Target, RapZ C-terminal domain-containing protein from Actinomycetota: MQVSVMSFGFKHGVPADVDMVLDCRFLPNPHWVEELRPQTGKDEPVRDYVLGSDLAQGFLDGLDGLLDVLLPAFRAEGKAYLTVAFGCTGGRHRAVAISEEVARRLRDKGLQLGVSHRDVSRDP

Starting nanobody binder, numbered sequentially rather than by an antibody scheme: QVQLQESGGGLVQPGGSLRLSCAASGFTISRNHMYWVRQAPEKGLEWVSVITGNSGTTYYADSVKGRFTVSRDNAKNTLYLQMNSLKPEDAAQYYCAKGVLTDYGLGFDVRGQGTQVTVSS

Backbone model:
């Protein structure tokens, strides 16, 4: 089974043909902080702001538990492709930071997967 | 149960200083993003500063950079705002808050009653 993780902006449309969509707009929005606004979720200050609380870590831990059930089950069912998509408003900050961390955690479990950031370079 | 209590407000001359305190109970401030926000008469809430959870990184609104310093004492579970070089436009009710600044604005789980800062000659 080929696993992909992607990020997107809801204002640019929800991606088609994905298996899971998770809304990350409940996380702190770096847009309120002027220094963070021009950066992306690939940059350490944005990553720290988005991920650096019990709220974000609780979400990631819960998702890890869910994927520990779903990934083996879909593999045994014979699924060829699985795409997990994370969204925020612009697709530049929160969704990017979350997608990178989810991919890192899955790679640490021995998965090979692709990561793409559909809207990270789009204008605000 | 979960409570925030601000103190340290008062009347100060332009260029003066104040130190606000925010005592928290019922949760751990060092595990949460903690905010200072303010509200002037007939205005919406304006965020002033944030100290991030675990890392304790600080950020400021442009209007207060270089003049205000947010800090916390984890042992006392208390948030502080040192305000220097105060201006008339800083006059407001100041609140500390536990919450999240999302796309819908200043949505806080818990906010204190506030403390008034008045700046006049």
């Amino acid at each position: 089974m080929q696993v992909s993780v992607m990020s997107f902006g809801f204002k640019h449309g929800v991606p088609a043909d994905v298996d899971m969509v998770l809304d990350c707009r409940f996380l702190p929005n770096p847009h309120w902080v002027e220094e963070l606004r021009p950066q992306t979720g690939k940059d350490e200050p944005v990553r720290d702001y988005v991920l650096g609380s019990d709220l974000a870590q609780g979400f990631l831990d819960g998702l890890d538990g869910l994927l520990d059930v779903l990934l083996p089950a879909f593999r045994a069912e014979g699924k060829a492709y699985l795409t997990v998509a994370f969204g925020c408003t612009g697709g530049r900050h929160r969704a990017v930071a979350i997608s990178e961390e989810v991919a890192r955690r899955l790679r640490d479990k021995g998965l090979q997967l692709g990561v793409s950031h559909r809207d990270v370079s789009r204008d605000p | 149960q979960v409570q925030l209590q601000e103190s340290g407000g008062g009347l100060v001359q332009p260029g003066g200083s104040l130190r606000l305190s925010c005592a928290a109970s019922g949760f751990t401030i060092s595990r949460n993003h903690m905010y200072w926000v303010r509200q002037a008469p007939e205005k919406g809430l304006e965020w002033v500063s944030v100290i991030t959870g675990n890392s304790g990184t600080t950020y400021y609104a442009d209007s207060v950079k270089g003049r205000f310093t947010v800090s916390r004492d984890n042992a006392k579970n208390t948030l502080y705002l040192q305000m220097n070089s105060l201006k008339p436009e800083d006059a407001a009710q100041y609140y500390c808050a536990k919450g999240v600044l999302t796309d819908y604005g200043l949505g806080f789980d818990v906010r204190g009653q506030g403390t008034q800062v008045t700046v006049s000659s």

All structures and binding effects described here are computed predictions, not experimental measurements.

## Mutant 1: binder Gly105

The CDR3 swap p.Gly105Val is neither favored nor disfavored by the calculation. Valine only grazes target Trp32, as glycine does, while binder Tyr59 loses contact with target Tyr49. The starting design remains the parent sequence.

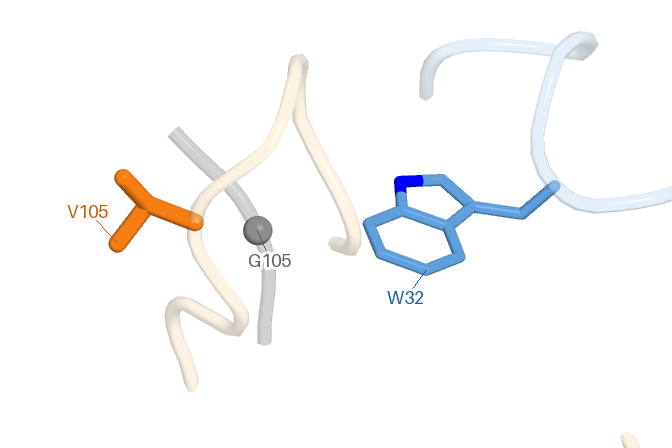
The p.Gly105Val swap beside target Trp32, with the old side chain gray, the new one orange and the target blue. Here and below, any dashes link polar atoms that lie close in one sampled model; only those that persist from model to model count as bonds in the text.

## Mutant 2: binder Gly53 and Asp103

The calculation strongly disfavors p.Gly53Ala + p.Asp103Glu. In CDR3, Asp103 hydrogen-bonds to target Asn29 and Thr89 and forms a salt bridge with Arg94. The longer glutamate keeps target Thr89 and Arg94 and reaches Arg25, but loses Asn29.

In CDR2, Ala53 sits more closely against target Gly52, while elsewhere binder Val100 loses target Leu27. Glutamate may fit the polar site poorly despite its matching charge, though neither swap is tested alone.

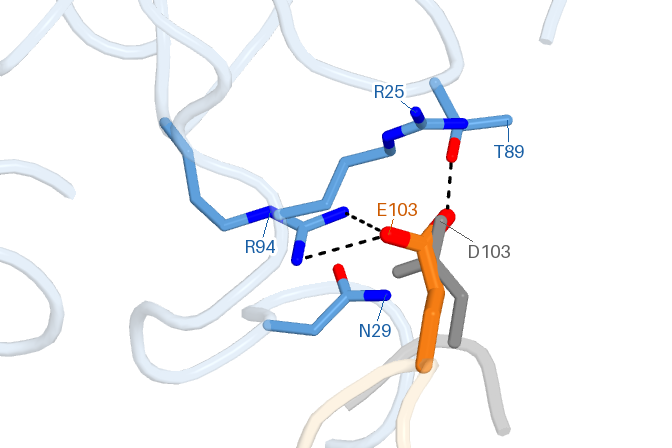
The p.Asp103Glu swap among target Arg25, Asn29, Thr89 and Arg94.

## Mutant 3: binder His33

In CDR1, p.His33Asn is heavily disfavored. Histidine rests against target Pro28, Tyr49 and Gly52 and hydrogen-bonds to the Tyr49 backbone. The mutant cannot be placed reliably on the target, so its contacts are unknown. Asparagine can form hydrogen bonds too, but probably cannot replace the ring's packing surface.

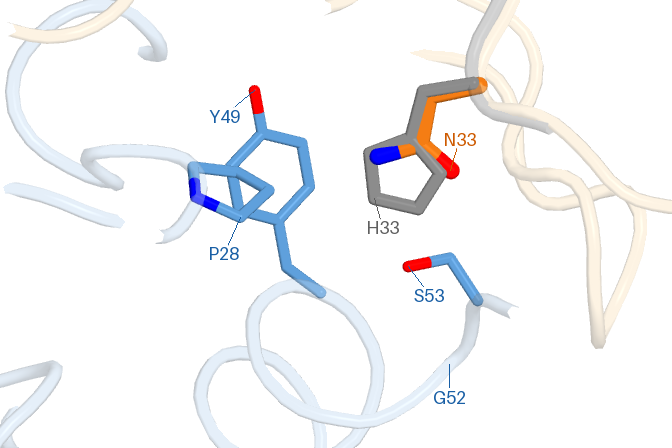
The p.His33Asn swap overlaid on the parent pose, with target Pro28, Tyr49, Gly52 and Ser53.

## Mutant 4: binder Gly105

The calculation is indifferent to p.Gly105Asn. Glycine's glancing touch on target Trp32 gives way to no lasting contact. With valine also neutral, this CDR3 position appears to contribute little, and glycine stays.

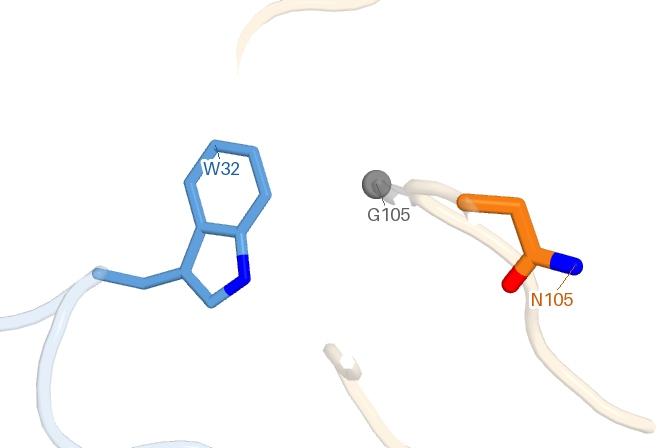
The p.Gly105Asn swap near target Trp32.

## Mutant 5: binder His33 and Asp103

Together, p.His33Ser + p.Asp103Asn are strongly disfavored. Serine removes the ring lying against target Pro28 and Tyr49, and asparagine removes the charge paired with target Arg94. No dependable binding pose emerges, and either loss could be responsible.

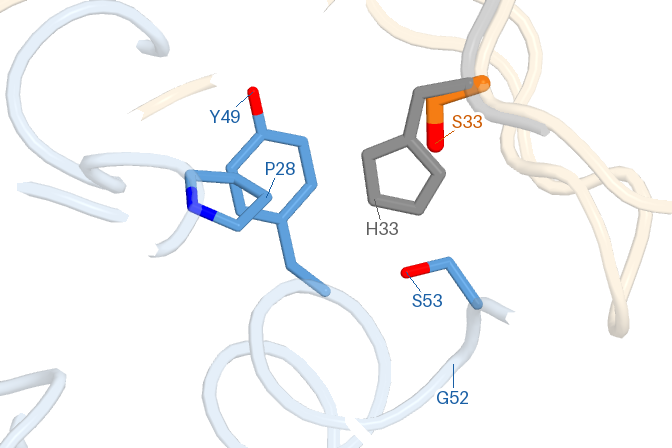
The p.His33Ser swap overlaid on the parent pose, with target Pro28, Tyr49, Gly52 and Ser53.

## Mutant 6: binder Gly107

The CDR3 swap p.Gly107Asn is favored by the calculation and enters the parent sequence. Neither residue consistently touches the target, so contacts do not explain the gain. Replacing a flexible glycine might steady the loop.

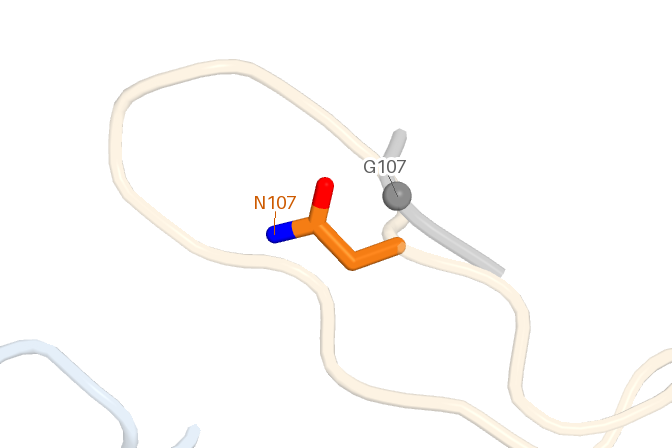
The p.Gly107Asn swap, with no target residue close enough to draw.

## Mutant 7: binder Tyr59

In CDR2, p.Tyr59Asn is sharply disfavored. Tyrosine spreads across target Val33, Glu35, Leu36 and Tyr49, whereas asparagine reaches only Val33. A short polar amide seems a poor substitute for an aromatic ring over this largely hydrophobic patch.

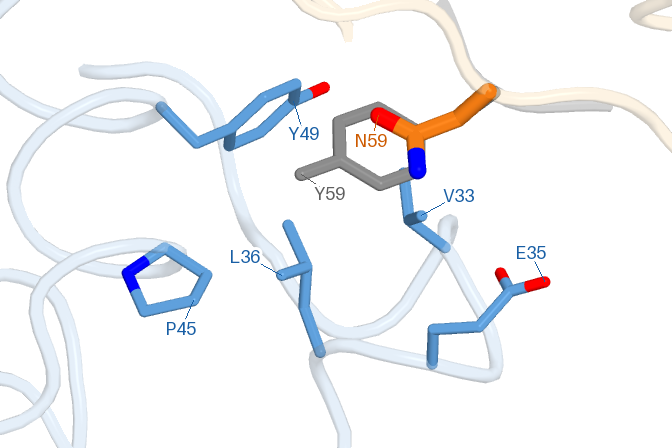
The p.Tyr59Asn swap facing target Val33, Glu35, Leu36 and Tyr49.

## Mutant 8: binder Asp103

The calculation heavily disfavors p.Asp103Trp. A bulky, neutral ring replaces the small carboxylate that engages target Asn29, Thr89 and Arg94, and the mutant's placement becomes uncertain. Both crowding and loss of charge are plausible causes.

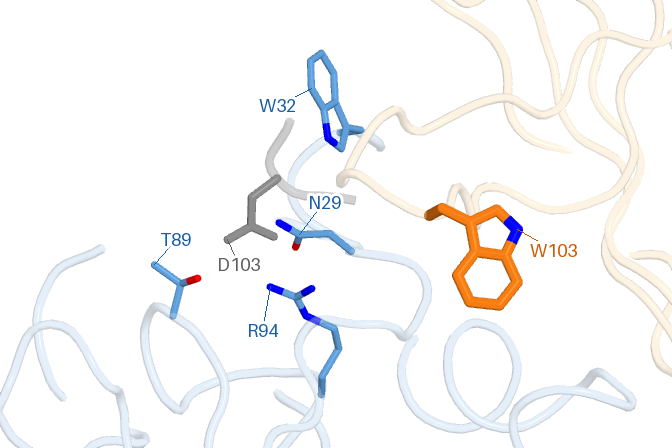
The p.Asp103Trp swap overlaid on the parent pose, with target Asn29, Trp32, Thr89 and Arg94.

## Mutant 9: binder Asn54 and Thr58

The CDR2 pair p.Asn54Arg + p.Thr58Ala comes out about level with the parent sequence and is not kept. Arginine still touches target Gly52 but loses asparagine's backbone hydrogen bond to it, while gaining contact with target Gln57 and a salt bridge to target Asp54. Binder position 58 has no stable target contact in either form. The gains and losses may simply cancel.

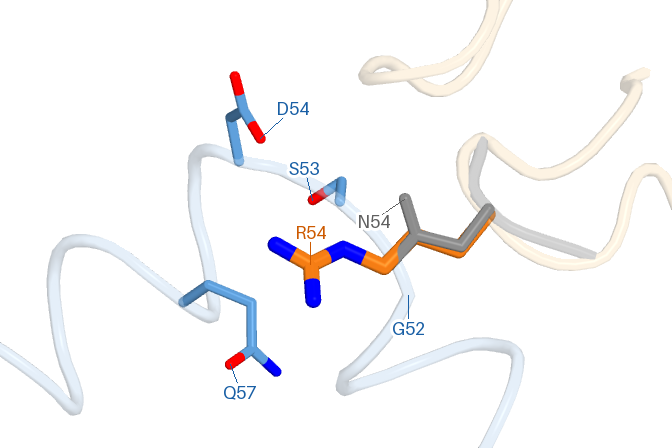
The p.Asn54Arg swap beside target Gly52, Ser53, Asp54 and Gln57.

## Mutant 10: binder Thr52

The calculation favors p.Thr52Val in CDR2, and it is carried forward. Threonine lies against target Tyr49, and valine contacts both that ring and target Asp48. The swap trades a hydroxyl for a methyl at nearly the same size, suggesting that a nonpolar surface better suits this spot on the target helix.

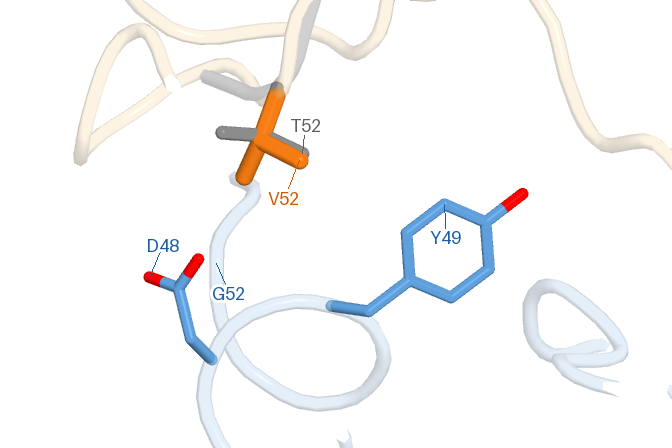
The p.Thr52Val swap beside target Asp48, Tyr49 and Gly52.

## Mutant 11: binder Arg31 and Asp103

The combination p.Arg31Asn + p.Asp103Glu is disfavored. In CDR1, Asn31 preserves arginine's packing and backbone hydrogen bond with target Asp54, but replaces the salt bridge with a hydrogen bond. Binder Glu103 again holds target Thr89 and Arg94 while losing Asn29. That recurring loss suggests aspartate's shorter reach matters, although the missing charge at binder position 31 may also contribute.

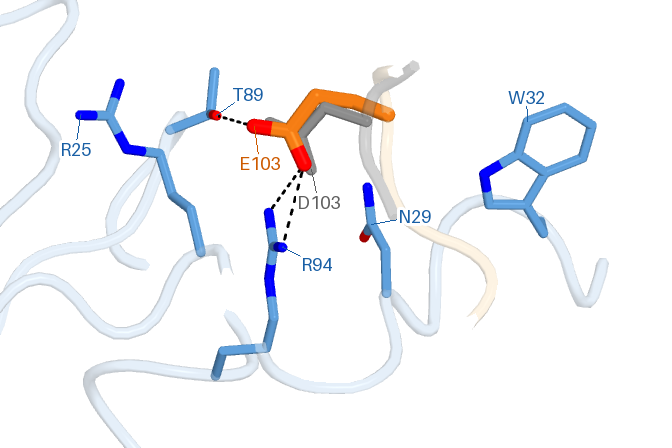
The p.Asp103Glu swap among target Arg25, Asn29, Thr89 and Arg94.

## Mutant 12: binder Val100 and Tyr104

In CDR3, p.Val100Pro + p.Tyr104Ser is favored, and both swaps join the parent sequence. Valine contacts target Leu27 and Pro28, whereas proline contacts Pro28 and Leu55. Binder Leu106 also settles against target Trp32, while binder Tyr59 loses target Tyr49.

Proline restricts the backbone and may hold the loop in a shape suited to this hydrophobic surface. Neither residue at binder position 104 steadily touches the target, but serine could still share the credit.

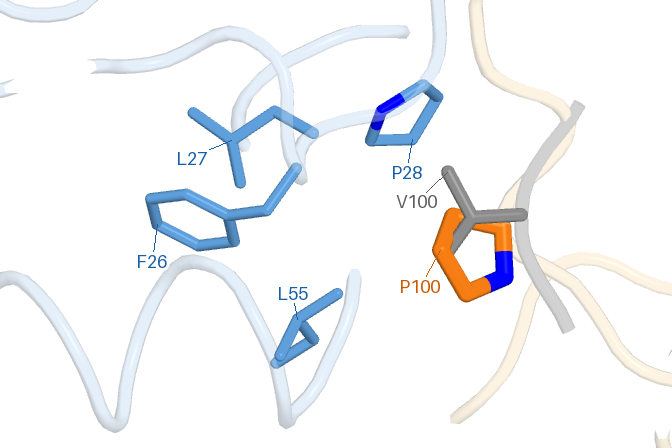
The p.Val100Pro swap facing target Phe26, Leu27, Pro28 and Leu55.

## Mutant 13: binder Gly99 and Pro100

The calculation disfavors p.Gly99Glu + p.Pro100Val. Glutamate adds a hydrogen bond to target Ser53 and packing against Leu55, where glycine has no lasting contact. Valine, however, loses target Leu55 and only brushes Pro28. Binder Thr102 and Leu106 also lose their packing against target Phe26 and Trp32, respectively. The new contacts apparently fail to offset a looser fit along CDR3.

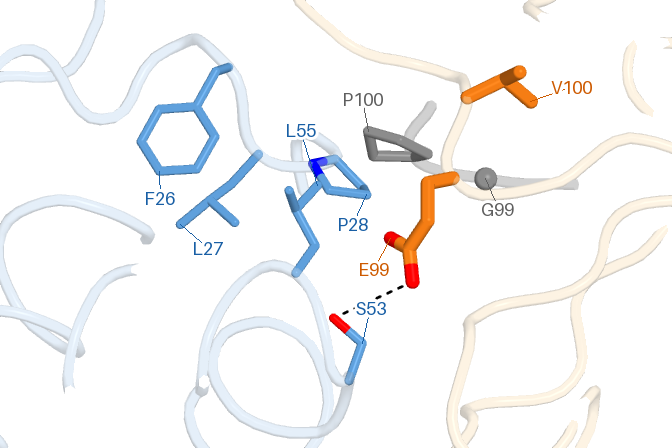
The p.Gly99Glu + p.Pro100Val swaps near target Phe26, Pro28, Ser53 and Leu55.

## Mutant 14: binder Arg31 and Tyr59

The pair p.Arg31Tyr + p.Tyr59Asn is disfavored by the calculation. Binder Tyr31 keeps the packing and backbone hydrogen bond with target Asp54 but cannot form the salt bridge. Binder Asn59 retains target Val33 and hydrogen-bonds to Glu35, but gives up Leu36.

Target Gly52 gains packing from binder Val52 and a backbone hydrogen bond with binder Gly53. The added contacts might explain why the penalty is milder than for p.Tyr59Asn alone, though the parent sequence also differs.

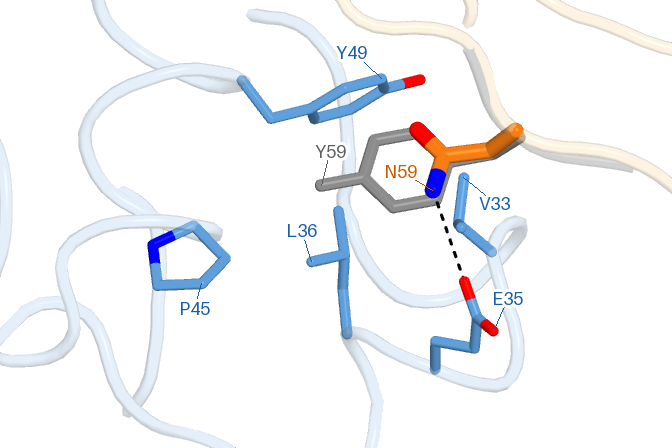
The p.Tyr59Asn swap beside target Val33, Glu35, Leu36 and Tyr49.

## Mutant 15: binder Pro100

On its own, p.Pro100Leu is strongly disfavored. Leucine touches target Pro28 and Leu55 just as proline does, so the contact changes lie elsewhere. Binder Trp47, Thr102 and Leu106 lose their packing against target Val33, Phe26 and Trp32, respectively. Meanwhile, binder Gly53 gains a backbone hydrogen bond to target Gly52, and binder Tyr59 regains target Tyr49. The larger, more flexible side chain probably shifts how the binder sits, so hydrophobicity alone seems insufficient here.

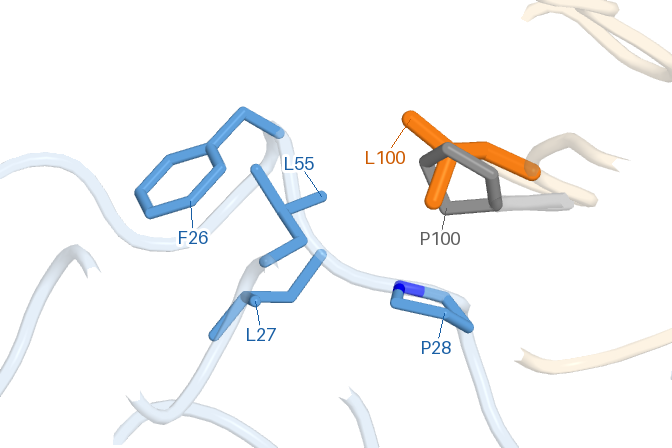
The p.Pro100Leu swap facing target Phe26, Leu27, Pro28 and Leu55.

## Mutant 16: binder Val52 and Pro100

The calculation disfavors p.Val52Ile + p.Pro100Thr. Isoleucine keeps valine's contacts with target Asp48 and Tyr49. Threonine retains target Pro28 and Leu55 and adds Leu27, and binder His33 picks up target Ser53. Yet binder Leu106 leaves target Trp32, as it does whenever Pro100 is replaced. This fits a loop-shaping role for proline, although a cost from the bulkier isoleucine cannot be excluded.

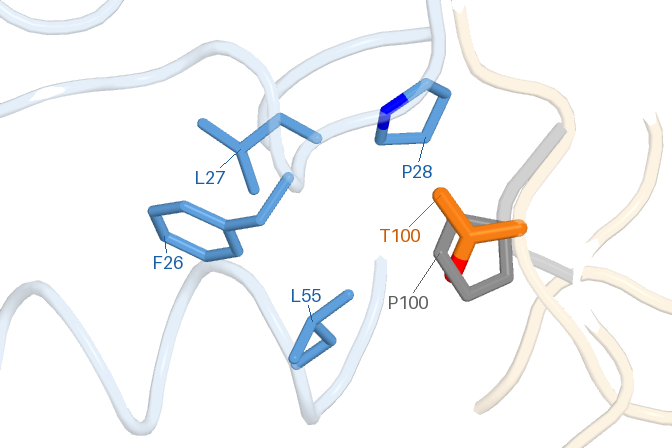
The p.Pro100Thr swap facing target Phe26, Leu27, Pro28 and Leu55.

## The final design

The best design is mutant 12, which carries p.Thr52Val + p.Val100Pro + p.Tyr104Ser + p.Gly107Asn. The calculation strongly favors it over the start and predicts its interface with confidence.

Final sequence: QVQLQESGGGLVQPGGSLRLSCAASGFTISRNHMYWVRQAPEKGLEWVSVIVGNSGTTYYADSVKGRFTVSRDNAKNTLYLQMNSLKPEDAAQYYCAKGPLTDSGLNFDVRGQGTQVTVSS

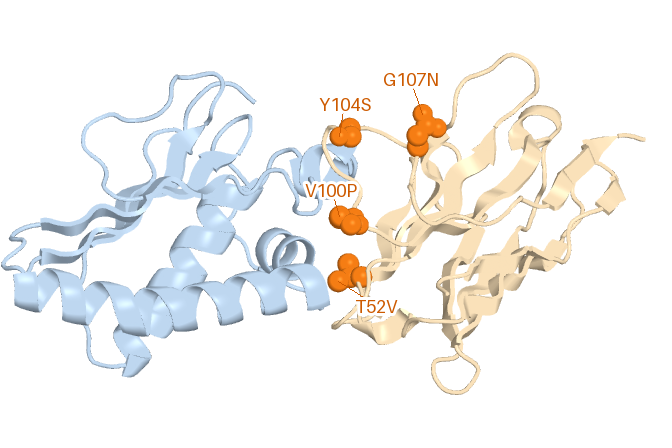
The final complex, with the target pale blue, the binder pale orange and side chains that differ from the start as orange spheres.

## What this target wants from a binder

The predictions favor histidine at binder position 33, against target Pro28, Tyr49 and Gly52, and tyrosine at 59, covering target Val33, Glu35 and Leu36. At binder position 103 they favor a short, acidic aspartate that joins target Asn29, Thr89 and Arg94.

Compact nonpolar residues complete the modelled fit: valine at binder position 52 beside target Tyr49, and proline at 100 on target Pro28 and Leu55, accompanied by binder Leu106 on target Trp32. Binder Arg31 supplies a positive charge opposite target Asp54, though its contribution is never isolated. Binder Asn107 is favored without a steady target contact, and Ser104 is supported only alongside Pro100.

The predictions argue against shrinking the rings at binder positions 33 and 59, lengthening or neutralizing Asp103, or replacing Pro100, especially with leucine. The swaps tried at binder positions 54, 58 and 105 make little computed difference, even when one adds a salt bridge.